The target is a bacterial protein containing a HicB-like antitoxin domain. Its site consists of a helical stretch, where small hydrophobic residues lie among charged and polar ones, and a neighbouring loop.

Target sequence: MPSSYSYSVILEPQEGGGFTVLVPALPEVVTEGDTEQEALANAEEAIRAVLAYRRDQGRAPPSDAHPEIRYVTVAA

Starting binder, a 116-residue nanobody: QLQLVESGGGLVQAGGSMRLSCAASGSISNIFMGWHRQAPGKQRELVAAIKGFITFYDDSVKGRFTISRDNTKNTVYLQMNSLKVEDTAVYYCARLDLEEDPRWYWGQGTQVTVSS

The two are predicted to dock like this:
């Protein structure tokens, strides 16, 4: 068993400051914080809580989703 | 060990509201508290959890259920609105101390029955 797991996260800036954090591999995890550091710390704790729940169900931690960013241009 | 006592369950008509309470025997300020539920014939599932300003909800209850806490009373609440028959389950107050033992522990549960 690995000693740690890494998950890609998406930071969405909020109007008025702060960030929402999305976790593609664990879509039930949506957290936020007033700074990037706080938002990421909250995401880490939420991920650990959800992984503990999944373990109780006999589910292994998922692999990271490895999201990719692309651009799609649409006509105005 | 931290003892958890649930209360507030019972019978309610669909569309109604109910508030569950969970009294803990000690401080809850630095751990996750939450609610799990188990419907007949189903696996126990996480409904909602809270630690500090971190909250999360299962998709099936978002917008209808609200978890909150009162650290001075060592108490966690689950406000359940717009209840549906499929919300019928035994609801367990639960805790997770990631620094002590990273697994969820739960109380004895309280029955919630939603009738049509």
């Amino acid at each position: 068993m690995p000693s740690s797991y890494s998950y890609s996260v998406i930071l969405e800036p909020q109007e008025g400051g702060g960030f929402t954090v999305l976790v593609p591999a664990l879509p039930e995890v949506v957290t936020e914080g007033d700074t990037e550091q706080e938002a990421l710390a909250n995401a880490e704790e939420a991920i650990r809580a959800v992984l503990a729940y999944r373990r109780d169900q006999g589910r292994a931690p998922p692999s990271d989703a490895h999201p990719e960013i692309r651009y799609v241009t649409v006509a105005a | 060990q931290l003892q958890l006592v649930e209360s507030g369950g019972g019978l309610v008509q669909a569309g109604g509201s109910m508030r569950l309470s969970c009294a803990a025997s000690g401080s809850i300020s630095n751990i996750f508290m939450g609610w799990h539920r188990q419907a007949p014939g189903k696996q126990r599932e996480l409904v909602a959890a809270i630690k500090g300003f971190i909250t999360f909800y299962d998709d099936s209850v978002k917008g209808r259920f609200t978890i909150s806490r009162d650290n001075t009373k060592n108490t966690v609440y689950l406000q359940m609105n717009s209840l549906k028959v499929e919300d019928t389950a035994v609801y367990y107050c639960a805790r997770l101390d990631l620094e002590e033992d990273p697994r969820w522990y739960w109380g004895q549960g309280t029955q919630v029955t939603v009738s049509s």

Numbering runs sequentially along each chain, not by an antibody scheme, and residues are the binder's unless marked as the target's. All structures and binding effects here are computed, and would need confirming by experiment. Each variant is compared with the parent sequence, the best design up to that point.

## Variant 1: L98->E

With L98->E in CDR3, the binder is predicted to bind less strongly. L98 rests against target R48 and hydrogen-bonds to it through the backbone. Glutamate might seem a natural partner for arginine, but the variant has no reliable modelled pose, suggesting that leucine's nonpolar contact is more useful.

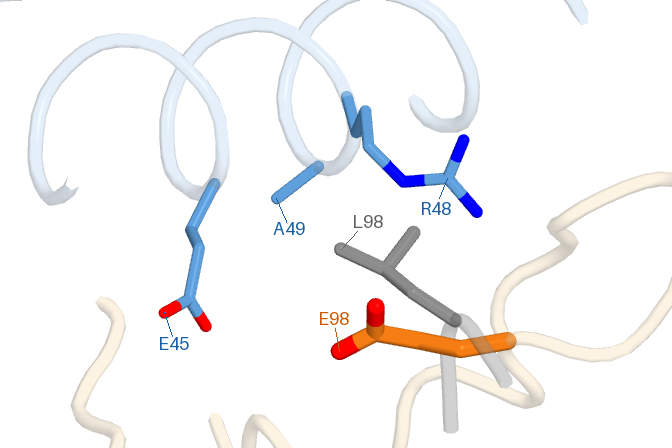
L98->E beside target E45, R48 and A49, with the old side chain gray, the new one orange and target residues blue. Each close-up shows one of several predicted models, with close polar atoms joined by dashes; the discussion ignores those that don't recur across predictions.

## Variant 2: I54->F, F56->W, L98->W

Following I54->F, F56->W and L98->W, the binder is expected to bind far less tightly. The original residues touch target N42, V50 and R48, respectively. The larger aromatics may crowd the interface, but the pose is uncertain and no single substitution can be blamed.

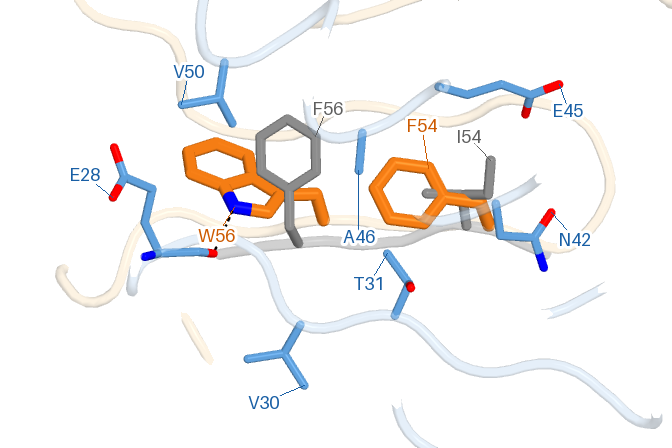
I54->F and F56->W among target E28, V30, T31, N42, E45, A46 and V50.

## Variant 3: I54->T

The predicted outcome of I54->T in CDR2 is a loss of binding. I54 lies against target N42. Threonine keeps the branched shape but is smaller and more polar, so it probably packs less well, although its own contacts cannot be assigned.

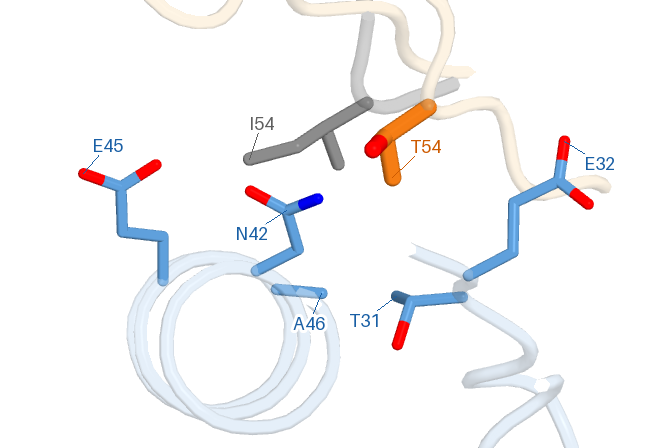
I54->T near target T31, E32, N42, E45 and A46.

## Variant 4: K51->R

For K51->R in CDR2, the computed consequence is a weaker complex. K51 packs against target E45 and forms a salt bridge with it. Arginine preserves the charge yet gives no dependable pose, so its broader tip may fit poorly.

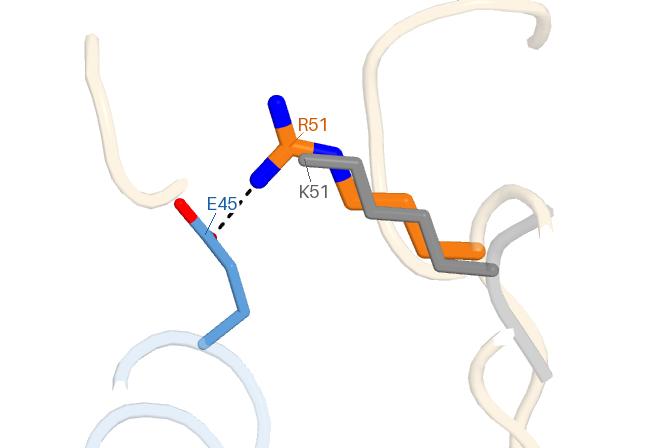
K51->R beside target E45.

## Variant 5: F32->L

Against the parent sequence, the F32->L variant loses heavily on predicted affinity. F32, in CDR1, covers E45 and A49 on the target helix. Leucine cannot be placed with confidence despite also being hydrophobic, which suggests that the broad, flat ring matters.

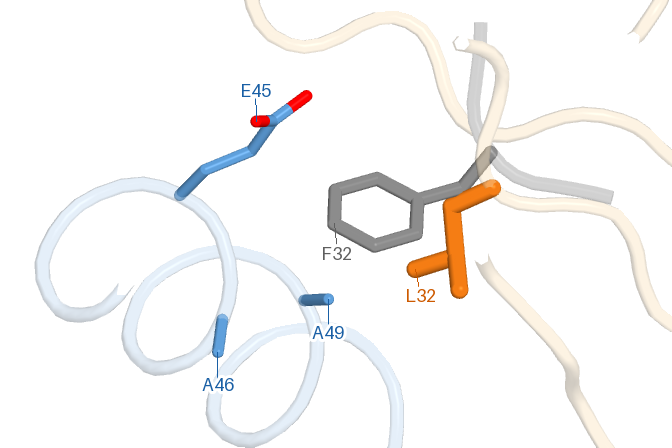
F32->L near target E45, A46 and A49.

## Variant 6: L98->Y

The L98->Y variant is modelled as a much weaker binder than the parent sequence. No trustworthy structure shows what becomes of leucine's contacts with target R48. Taken with the glutamate result, this suggests a preference for a moderately sized side chain without a polar end.

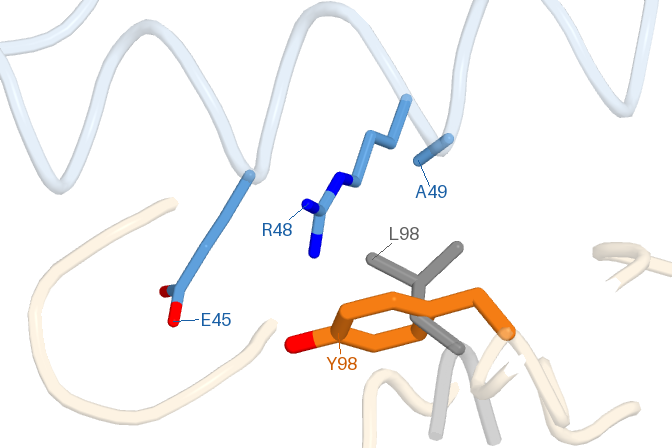
L98->Y near target E45, R48 and A49.

## Variant 7: F32->K

With F32->K, the binder is predicted to bind far less strongly. Lysine could in principle pair with target E45, but no convincing pose emerges. A flexible, charged chain seems a poor replacement for a ring covering target E45 and A49.

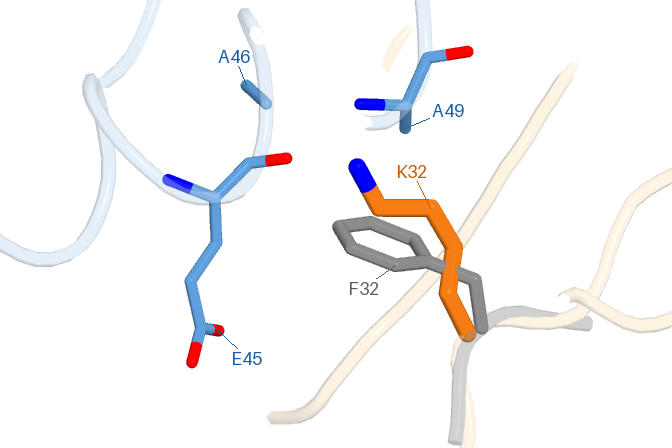
F32->K laid onto the parent's pose, near target E45, A46 and A49.

## Variant 8: F53->V, F56->V, R103->K

Following F53->V, F56->V and R103->K, the binder is expected to bind more tightly, and this variant becomes the parent sequence. In CDR2, F53 has no stable contact, whereas V53 grazes target N42. V56 keeps phenylalanine's contact with target V50 and adds target E28. In CDR3, position 103 trades a glancing contact with target R55 for one with target D56.

Elsewhere, I54 reaches target A46, and the R44 backbone hydrogen-bonds to target Q57 as Q43 loses contact with it. The smaller residues may let CDR2 settle closer, but the substitutions' contributions cannot be separated.

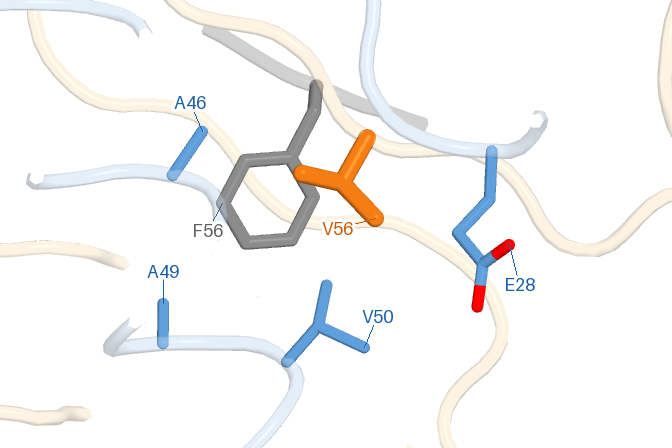
F56->V near target E28, A46, A49 and V50.

## Variant 9: V53->H, V56->K, Y57->R

The predicted outcome of V53->H, V56->K and Y57->R is a large loss of binding. In the parent, V56 touches target E28 and V50, and Y57 pairs backbone to backbone with target E28. Placing a charge beside hydrophobic target V50 could be costly, but with several substitutions and no settled pose, the cause stays open.

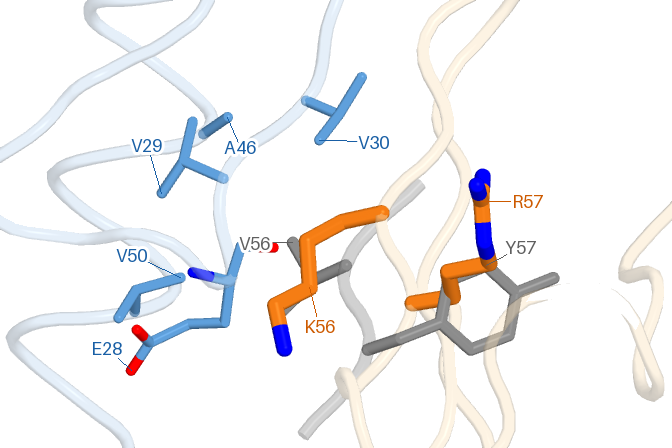
V56->K and Y57->R near target E28, V29, V30, A46 and V50.

## Variant 10: F32->H

For F32->H, the computed consequence is weaker binding. Histidine still covers target E45 and A49 and adds a hydrogen bond to that glutamate. V53 and T55 gain hydrogen bonds to the target loop, while W104 loses its bond to the backbone of target A49. Polar groups must shed water to bind, so the new bonds may not repay the loss of a nonpolar ring.

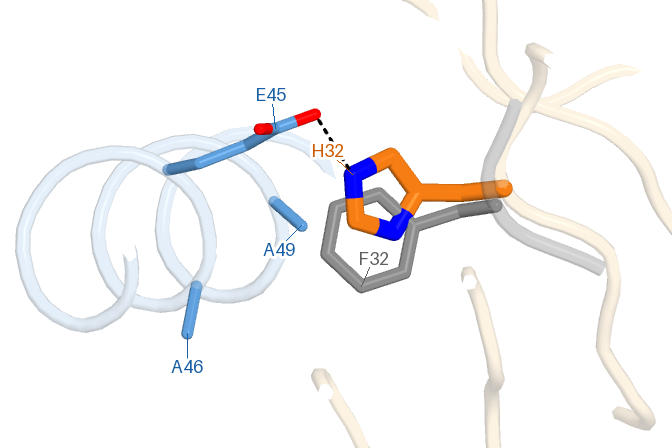
F32->H near target E45, A46 and A49.

## Variant 11: K51->L

Against the parent sequence, the K51->L variant loses badly on predicted affinity. Leucine cannot form the salt bridge to target E45, and the binder's placement becomes uncertain. Since arginine also falls short, both lysine's charge and its shape appear to count.

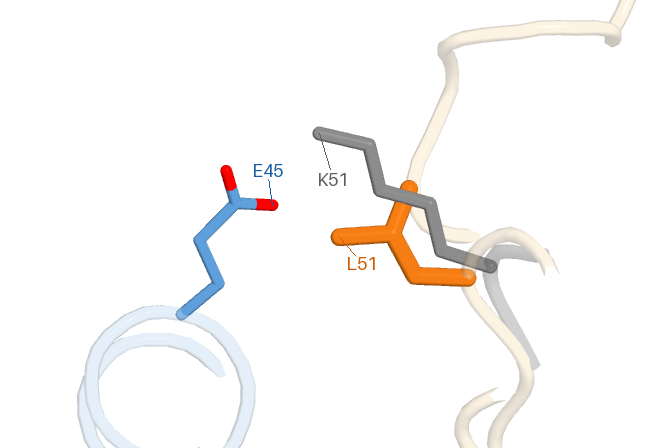
K51->L laid onto the parent's pose, beside target E45.

## Variant 12: T55->L

The T55->L variant is modelled as a stronger binder than the parent sequence, and replaces it. T55, in CDR2, only brushes target V30. Leucine packs against that valine, and their backbones share a hydrogen bond. The longer nonpolar side chain plausibly steadies CDR2 along the target loop.

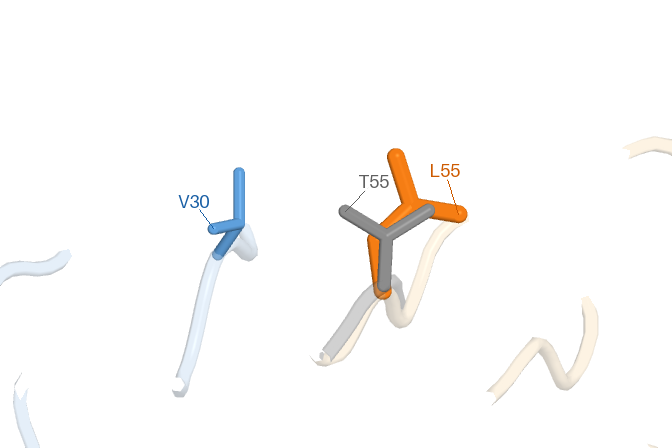
T55->L beside target V30.

## Variant 13: V56->L

With V56->L, the binder is predicted to bind more strongly, and the substitution is carried forward. Where valine touches target E28 and V50, leucine meets target V29, A46 and V50, apparently filling a hydrophobic patch between loop and helix. Q43 also regains target Q57, now with a hydrogen bond, and the V53 backbone bonds to target T31.

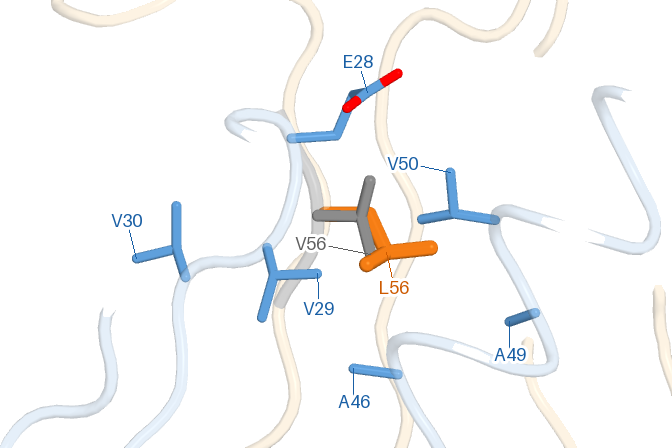
V56->L among target E28, V29, V30, A46, A49 and V50.

## Variant 14: L55->G

Following L55->G, the binder is expected to bind less tightly. The backbone hydrogen bond to target V30 survives, but leucine's packing disappears, and Y57 now touches that valine instead. The side chain therefore seems to matter in its own right, though glycine's flexibility may add to the cost.

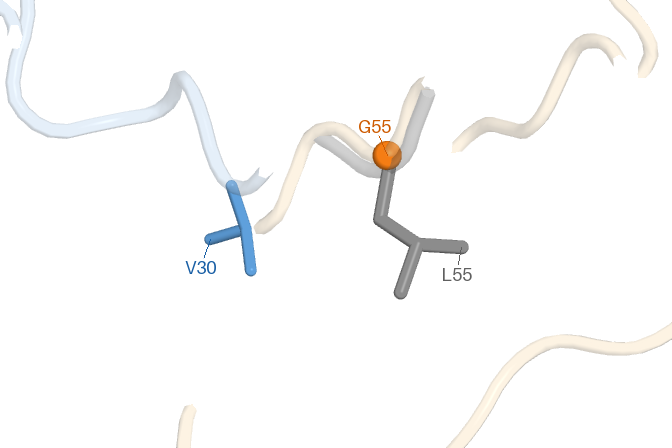
L55->G beside target V30.

## Variant 15: I54->H

The predicted outcome of I54->H is a large drop in binding. I54 nestles among target T31, N42, E45 and A46. Histidine hydrogen-bonds to target T31, E45 and the N42 backbone, but no longer packs against target T31 or A46. V53 meanwhile loses its bond to target T31 and touches target E32. As with threonine, polarity seems a poor exchange for a close aliphatic fit.

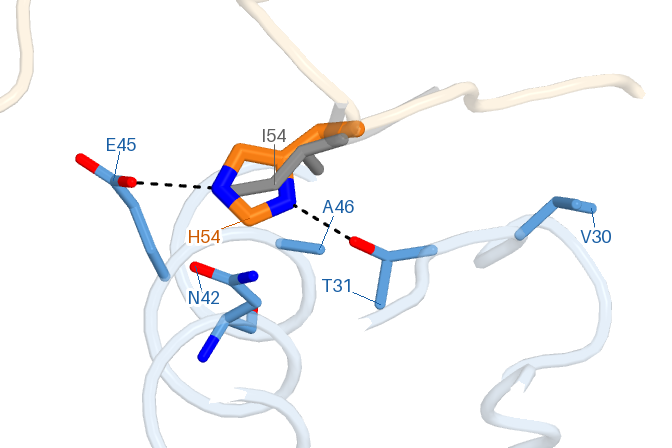
I54->H among target V30, T31, N42, E45 and A46.

## Variant 16: L55->I, L96->F, L98->W

Against the parent sequence, the variant with L55->I, L96->F and L98->W loses on predicted affinity. I55 keeps the backbone bond to target V30 but not the packing. In CDR3, F96 adds target R48 to leucine's contacts with target A49 and A52, while W98 holds target R48 but gives up target E45. L46, V53 and W104 also gain contacts. The lost packing may outweigh these additions, but none of the substitutions is tested alone.

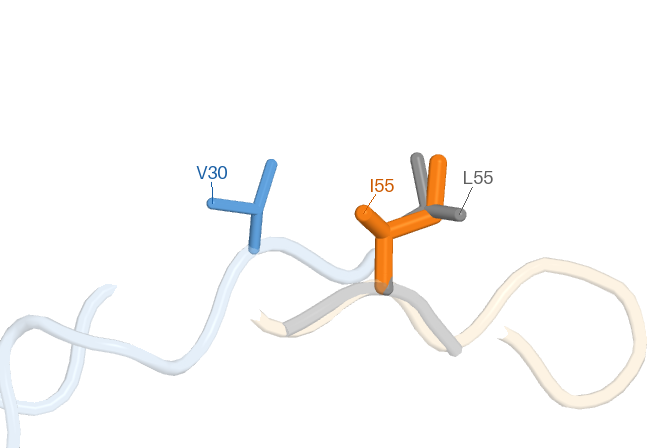
L55->I beside target V30.

## Variant 17: W104->A

Set against the parent sequence, the W104->A variant falls behind on predicted affinity. W104, in CDR3, lies on target A52 and Y53, hydrogen-bonds to the backbone of target A49, and bonds through its own backbone to target D56. Alanine makes no lasting contact. H36 also loses target Y53 and Q43 loses target Q57, suggesting that tryptophan braces this end of the interface.

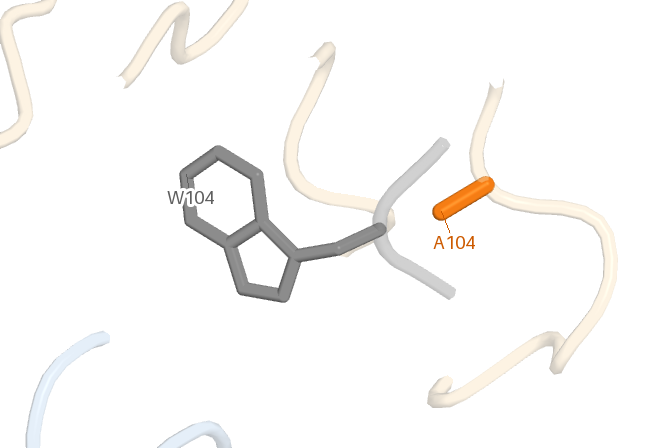
W104->A, with the parent binder laid onto the variant's pose and no target residue close enough to draw.

## The final design and what the target wants

The best design overall is variant 13, which carries F53->V, T55->L, F56->L and R103->K relative to the start. It is predicted to bind far better than the starting nanobody, with a confidently modelled interface.

Final sequence: QLQLVESGGGLVQAGGSMRLSCAASGSISNIFMGWHRQAPGKQRELVAAIKGVILLYDDSVKGRFTISRDNTKNTVYLQMNSLKVEDTAVYYCARLDLEEDPKWYWGQGTQVTVSS

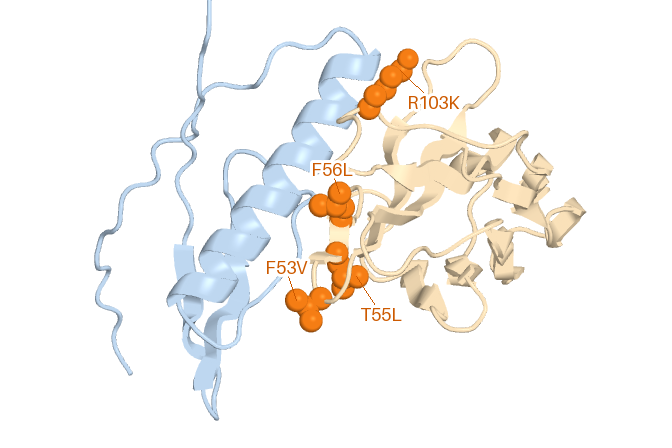
The final complex, with the target pale blue, the binder pale orange and side chains that differ from the start as orange spheres.

Along the target helix, the predictions favor a nonpolar aromatic ring at binder position 32, lysine at 51 to pair with target E45, and tryptophan at 104 against target A52 and Y53. Leucines at 96 and 98 complete this face, although 96 is never varied alone. Framework residues H36, Q43, R44 and L46 hold the end around target Y53 and Q57.

Toward the target loop, the predictions favor aliphatic side chains in CDR2: isoleucine at 54, leucine at 55 against target V30, and leucine at 56 among target V29, A46 and V50. Backbone hydrogen bonds from V53, L55 and Y57 run alongside this packing.

They disfavor polar or charged replacements at 32, 54 and 98, exchanging lysine 51 even for arginine, and stripping the side chain from 55 or 104. Adding several bulky aromatics at once also fares poorly. On this surface, extra hydrogen bonds are not predicted to make up for losing a well-fitted hydrophobic side chain.